The target is a PRD domain-containing protein from Pasteurella oralis.

Target sequence: MNIQSQLKMLQVRKLIDEQIIEIVFNAQHHLAQHWHVDVNRTQATTLLIHLANSLGRIKRHHCASPLHKDFQTKIQSAVCFPIVLAMHKEILQLIPFPIPANEQSYFLANYYSLLLDQPQILDKLDHAMLNKISR

Starting minibinder: PSKLVKEFKKVFRKLLAKAIEDDDEEAYEKLQDFYVLALIAMEEPAKSKPSEKYLKNLIKLFKENPGNDAFIEILADFFLNE

The two are predicted to dock like this:
């Protein structure tokens, strides 16, 4: 099932609204254009659907439970973590409301999972981008 | 991908579809959060691969206890800290 059909189903069930759908498509385009993500891979679609669900839950005044500390530690200690964090900060700029810390931890986990699925993204980074991230 | 990882993903999709059909928002949200961590645990370059017997037991426990926080502890213990 493609991302459009999945987002429509969530909208029909009133779990997300049109604003969230727009944010998710903007995030998809950003990942494809700026980070060279293959947004058609299943894990990338899963990440975007989780983002939609997370934003919908935040609007209903709920949020994720704390991310398990062992997952937090593993992700934060990874060599690729500066890139994970950079993706996260850039996508946050597309979201016009505050995101609770527990949800942000799951966003970081998703970007980490994305780099595990598509490690070739790391090969496509240019020197300017790598220098900005590393500093 | 291994047969057991594919089987786990199939079980997850069935449980997710059931939560949507039953209009069980809490189960749906917990399954979505859990799946993020399960993907990391299954795709992480592990120091050792889980045995086929262990993966079958894990899938069975997941079918019986979807979204249980203790299951996340089992994933973390096995795949990340081993």

All structures and binding outcomes here are computed predictions, not experimental measurements.

The first mutant is E25F+Q32Y+E64Q. On binder helix 2, Glu25 touches target Leu15 and pairs with Arg60, while Gln32 grazes target Ile49, His50 and Asn53. Glu64, on helix 3, has no stable partner. The mutant outperforms the starting design in silico and becomes the template, the design on which further mutations are made. Phe25 lies against target Met9, Leu10, Arg13 and Leu15, and Tyr32 against target Thr46, Ile49 and His50. Covering nonpolar surface with two rings probably outweighs the lost salt bridge, although no mutation is tested alone.

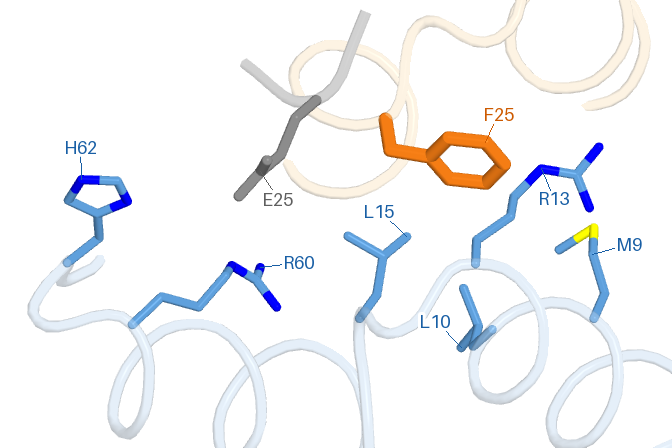
E25F, with the old side chain gray, the new one orange, and target residues including Met9, Leu10, Arg13 and Leu15 blue. Throughout, dashed lines are the polar contacts of just the one model drawn; the text counts only contacts that most of the models share.

Y32N+L37F+I40W alters the new tyrosine and two other helix 2 residues: Leu37, which contacts target Leu67, Phe71 and Tyr106, and Ile40, which contacts target Phe71, Ala109 and Tyr112. It ranks far lower than the template. No reliable binding pose emerges, perhaps because the larger rings crowd the interface while asparagine covers too little.

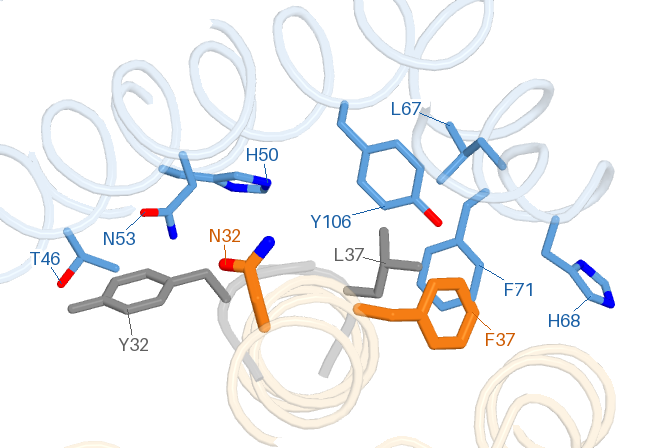
Y32N and L37F, overlaid on the template pose, near target His50, Leu67, Phe71 and Tyr106.

In R13Q+V36P+N65Q, binder Val36 on helix 2 touches target Ala109 and Asn110, whereas binder Arg13 (helix 1) and Asn65 (a loop) lack lasting contacts. This mutant ranks higher and becomes the template. Pro36 keeps the valine's partners, and Gln65 reaches target His68 and hydrogen-bonds to Tyr106. Glutamine's extra length may explain the gain, but proline could also help by adjusting the helix.

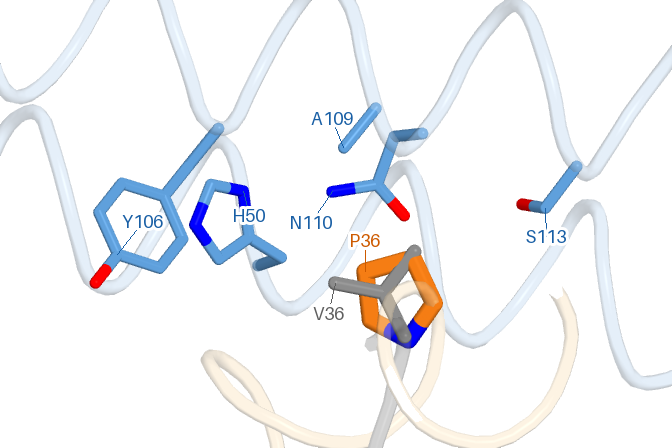
V36P beside target Ala109 and Asn110.

Y28R+Y35A+P66G replaces two helix 2 tyrosines. Tyr28 hydrogen-bonds to target Gln6 and rests on Met9, Leu10, Ile49 and Asn53. Binder Tyr35 meets target Gln43 and Thr46, and loop residue Pro66 skims target Ser65. The combination underperforms in silico. Arg28 retains only target Gln6 and Met9, Ala35 scarcely reaches target Thr46, and Gly66 has no partner. A flexible, charged chain likely covers this largely nonpolar patch less well than a ring.

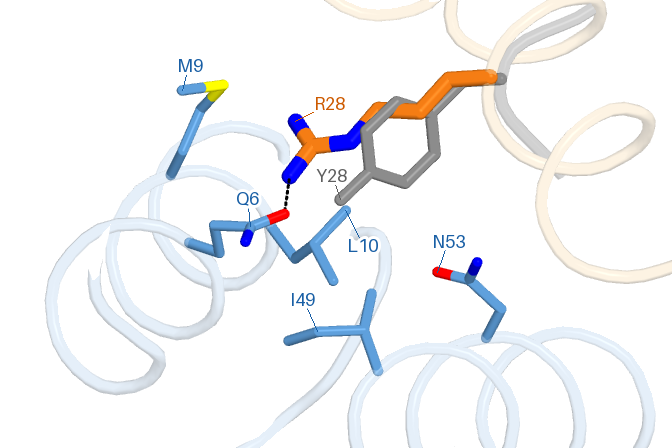
Y28R among target Gln6, Met9, Leu10, Ile49 and Asn53.

Y35V+L39M+P66D changes binder Tyr35 and Pro66 together with Leu39, a helix 2 residue in marginal contact with target Gln43 and Ser113. The ranking is essentially unchanged, and the template is kept. Val35 and Met39 only brush the target, and Asp66 stays clear, suggesting that the ring at position 35 is dispensable.

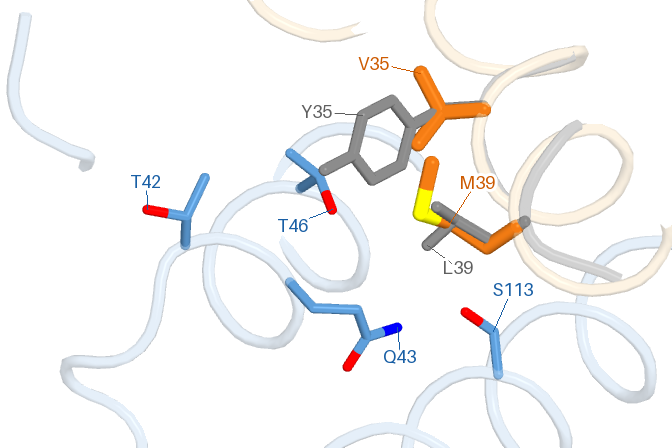
Y35V and L39M near target Gln43, Thr46 and Ser113.

Y28S+Y35A+P50S shortens the binder tyrosines facing target Met9 and Thr46 and replaces Pro50, a loop residue without steady contacts. It ranks lower. Neither serine engages the target, the pose shifts, and binder Phe25 loses target Met9. Since position 35 tolerates valine, losing the broad footprint of Tyr28 is the likelier cause.

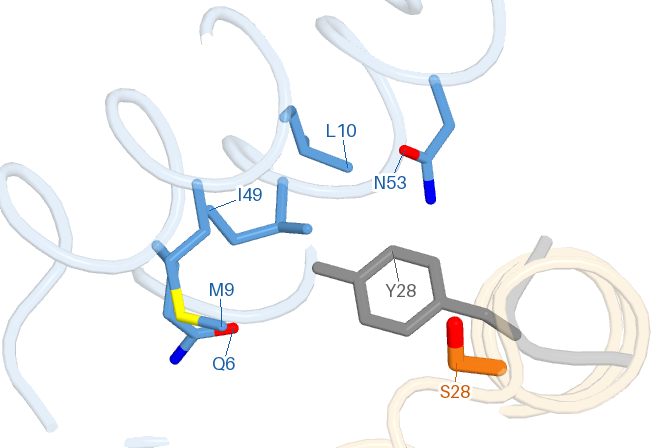
Y28S opposite target Gln6, Met9, Leu10 and Ile49.

F25V+Y28H+E43D alters both binder rings over target Met9 and Leu10, plus loop residue Glu43, which forms a salt bridge with target Lys74, hydrogen-bonds to Tyr112 and touches Leu116. In silico, the mutant underperforms the template. On the target, Val25 keeps only Leu15, His28 touches Leu10 and hydrogen-bonds to Asn53, and Asp43 keeps only Leu116. Reduced nonpolar coverage and the shorter acid's limited reach may both contribute.

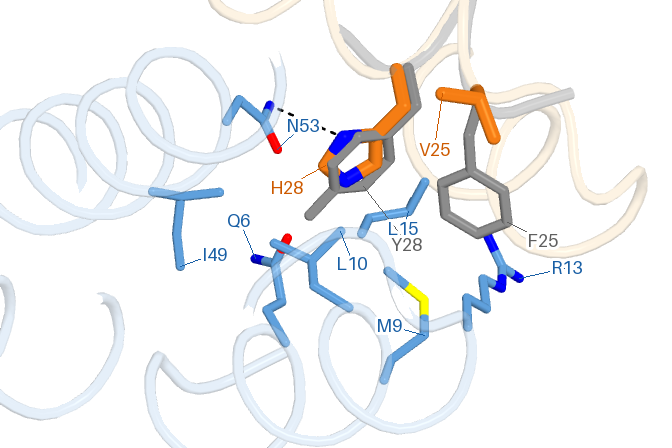
Y28H and F25V with target Met9, Leu10, Leu15 and Asn53.

I20Q+Y35A+E43S changes Ile20, which leans from binder helix 1 onto target Met9, along with the residues facing target Thr46 and Lys74. The result ranks lower. Gln20 keeps target Met9 and adds a hydrogen bond to Gln6, but binder Tyr32 loses its own bond to that residue, and Ala35 and Ser43 make only glancing contact. Several small losses may add up.

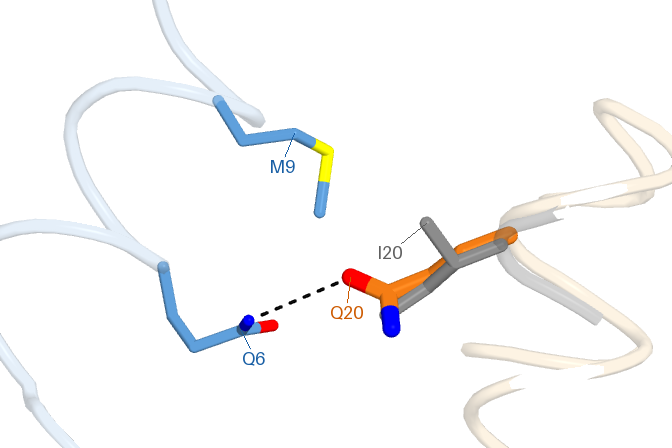
I20Q beside target Gln6 and Met9.

I20S+Y32F+Y35K revisits binder Ile20 and Tyr35 and removes the hydroxyl from Tyr32, which hydrogen-bonds to target Gln6. This set underperforms in silico. Ser20 loses target Met9, Phe32 keeps the ring's packing and adds target Met1, and Lys35 hydrogen-bonds to target Thr46. The missing hydrophobic contact at position 20 is a plausible cause, though the new charge may also matter.

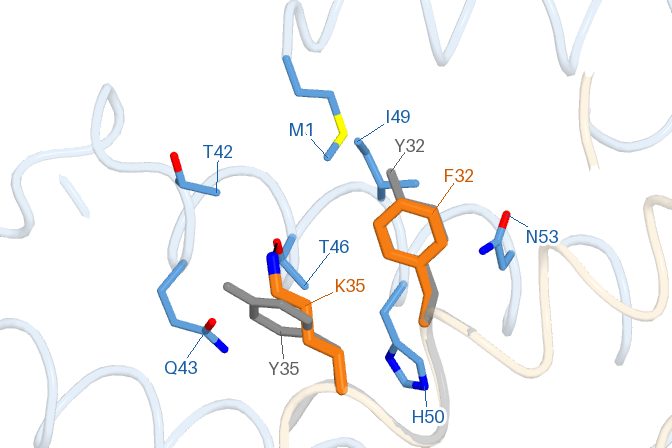
Y32F and Y35K near target Met1, Thr46, Ile49 and His50.

In I20L+Y32W+Q64M, the outgoing Ile20 touches target Met9, Tyr32 covers target Thr46, Ile49 and His50, and Gln64 hydrogen-bonds to target His68. The mutant ranks lower, and its pose shifts. Leu20 adds target Arg13, but Trp32 loses target Gln6 and His50, Met64 disengages, and binder Phe25 and Tyr28 both leave target Met9. The bulky indole may push helix 2 out of place.

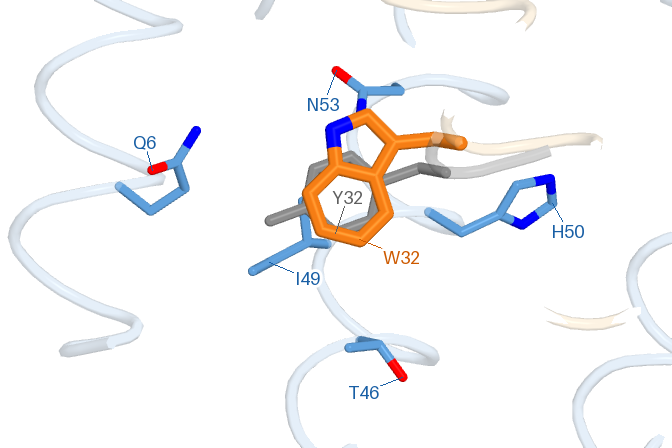
Y32W against target Gln6, Thr46, Ile49 and His50.

I20M+E29D+Y35D combines mutations opposite target Met9 and Thr46 with a shortening of Glu29, a helix 2 residue that touches target Asn53 and forms salt bridges with Arg57 and Arg60. It underperforms by a wide margin in silico. The modelled complex is too uncertain to assign contacts. Asp29 may fall short of the arginines, and Asp35 may bring an unpaired charge to the interface.

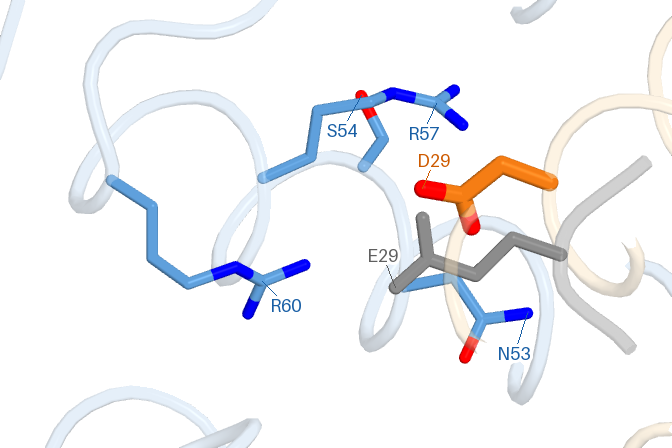
E29D, overlaid on the template pose, with target Asn53, Arg57 and Arg60.

Y32V+Y35L+I40R replaces both binder tyrosines on target Thr46, as well as Ile40, which now nestles among target Phe71, Lys74, Ile75, Ala109 and Tyr112. The mutant ranks much lower and cannot be placed reliably. Arginine probably fits poorly in a hydrophobic pocket edged by lysine, and losing the ring at position 32 could compound the effect.

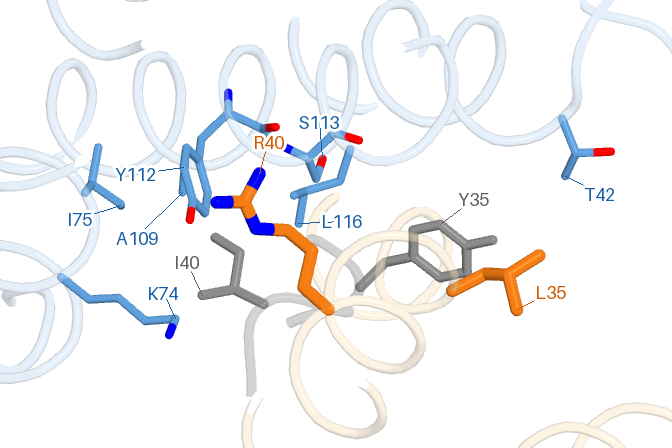
I40R and Y35L, overlaid on the template pose, near target Thr42, Lys74, Ile75 and Tyr112.

Y32W+I40Q+Q64Y changes the isoleucine in that pocket and the binder residues on target His50 and His68. It ranks far lower. On the target, Gln40 retains only Phe71 and Tyr112, Trp32 only Thr46 and Ile49, and Tyr64 nothing. The earlier Trp32 mutant also loses its position 64 contact yet falls less, which points to the polar residue at position 40 without isolating it.

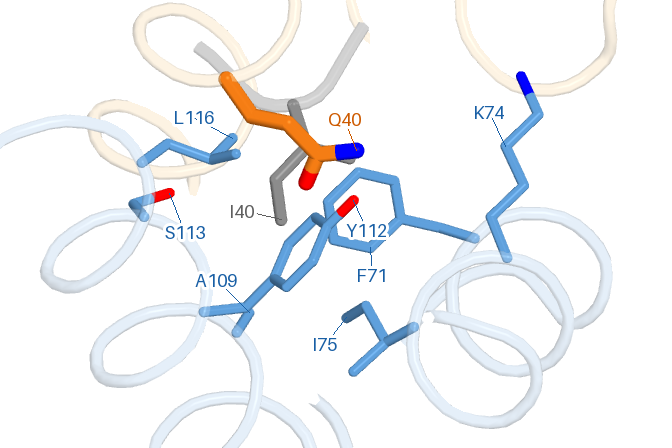
I40Q among target Phe71, Lys74, Ile75, Ala109 and Tyr112.

Y32F+A41I+E43N enlarges Ala41, a helix 2 residue against target Phe71, and alters the binder's polar links to target Gln6, Lys74 and Tyr112. It ranks about level with the template, which is retained. Phe32 preserves the ring contacts, Ile41 stays on target Phe71, and Asn43 merely grazes target Leu116. Those polar links appear nonessential, unless the larger residue at position 41 offsets their loss.

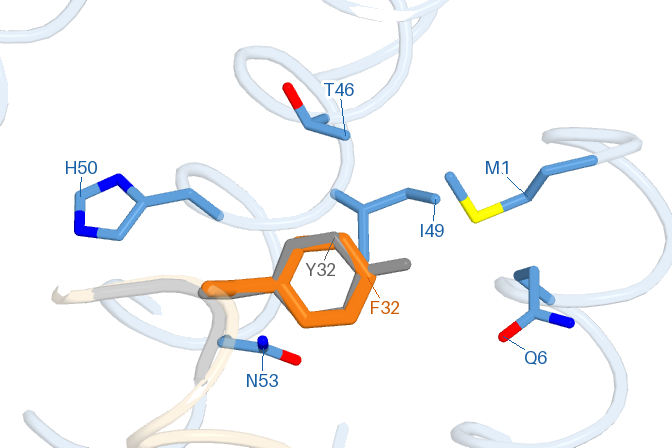
Y32F with target Met1, Gln6, Thr46, Ile49 and His50.

Y28S+Y35A+E43S trims the binder side chains that meet target Met9, Thr46 and Lys74, respectively. The template outperforms it in silico. Ser28 loses contact, Ala35 and Ser43 hardly reach the target, and in the shifted pose binder Phe25 leaves target Met9 and Arg13. This again suggests that Tyr28 helps seat helix 2.

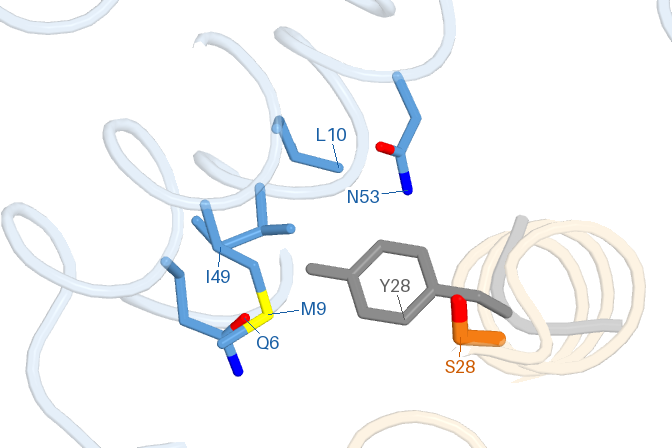
Y28S near target Met9, Leu10, Ile49 and Asn53.

D23G+Y28S+E43N replaces loop residue Asp23, which pairs with target Arg13, along with Tyr28 over target Met9 and Glu43 beside target Lys74. It ranks lower. Gly23 and Ser28 have no stable partners, and Asn43 keeps only target Leu116. Binder Tyr35 is intact here, which strengthens the case for Tyr28, although the lost salt bridges may contribute.

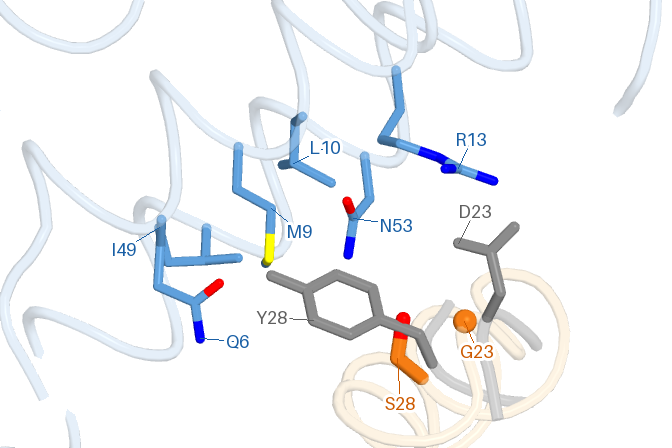
Y28S and D23G with target Gln6, Met9, Leu10 and Arg13.

The best design overall is the template carrying R13Q+E25F+Q32Y+V36P+E64Q+N65Q. It ranks far higher than the starting design, and its interface is predicted with confidence.

Final sequence: PSKLVKEFKKVFQKLLAKAIEDDDFEAYEKLYDFYPLALIAMEEPAKSKPSEKYLKNLIKLFKQQPGNDAFIEILADFFLNE

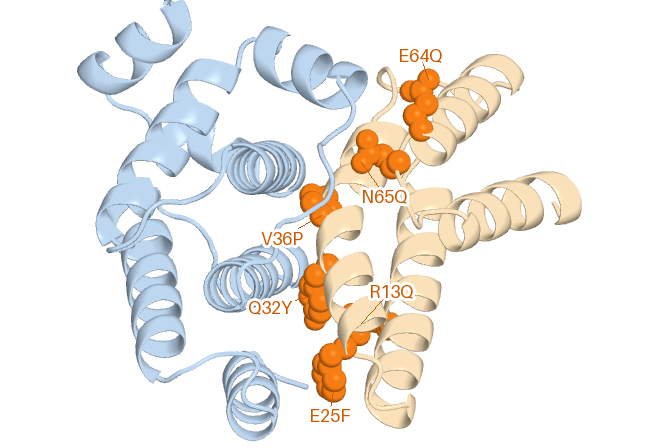
The final complex, with the target pale blue, the binder pale orange and side chains that differ from the start as orange spheres.

The predictions favor a binder whose helix 2 spans two largely hydrophobic target patches. Target Met9, Leu10, Leu15 and Ile49 take aromatic side chains: binder Phe25, Tyr28, and tyrosine or phenylalanine at 32. Target Phe71, Ile75, Ala109 and Tyr112 take compact nonpolar ones, notably binder Ile40, flanked by Pro36 and Leu37. Between the patches, binder Glu29 and Asp33 complement target Arg57 and Arg60. At the edges, binder Ile20 covers target Met9, and binder Gln64 and Gln65 hydrogen-bond to target His68 and Tyr106.

Binder positions 35, 39, 41 and 43 tolerate some change. Although the evidence comes only from combined mutations, the predictions disfavor replacing Tyr28, placing small residues or tryptophan at 32, placing polar, charged or bulky residues at 40, and shortening Glu29 alongside an acid at 35.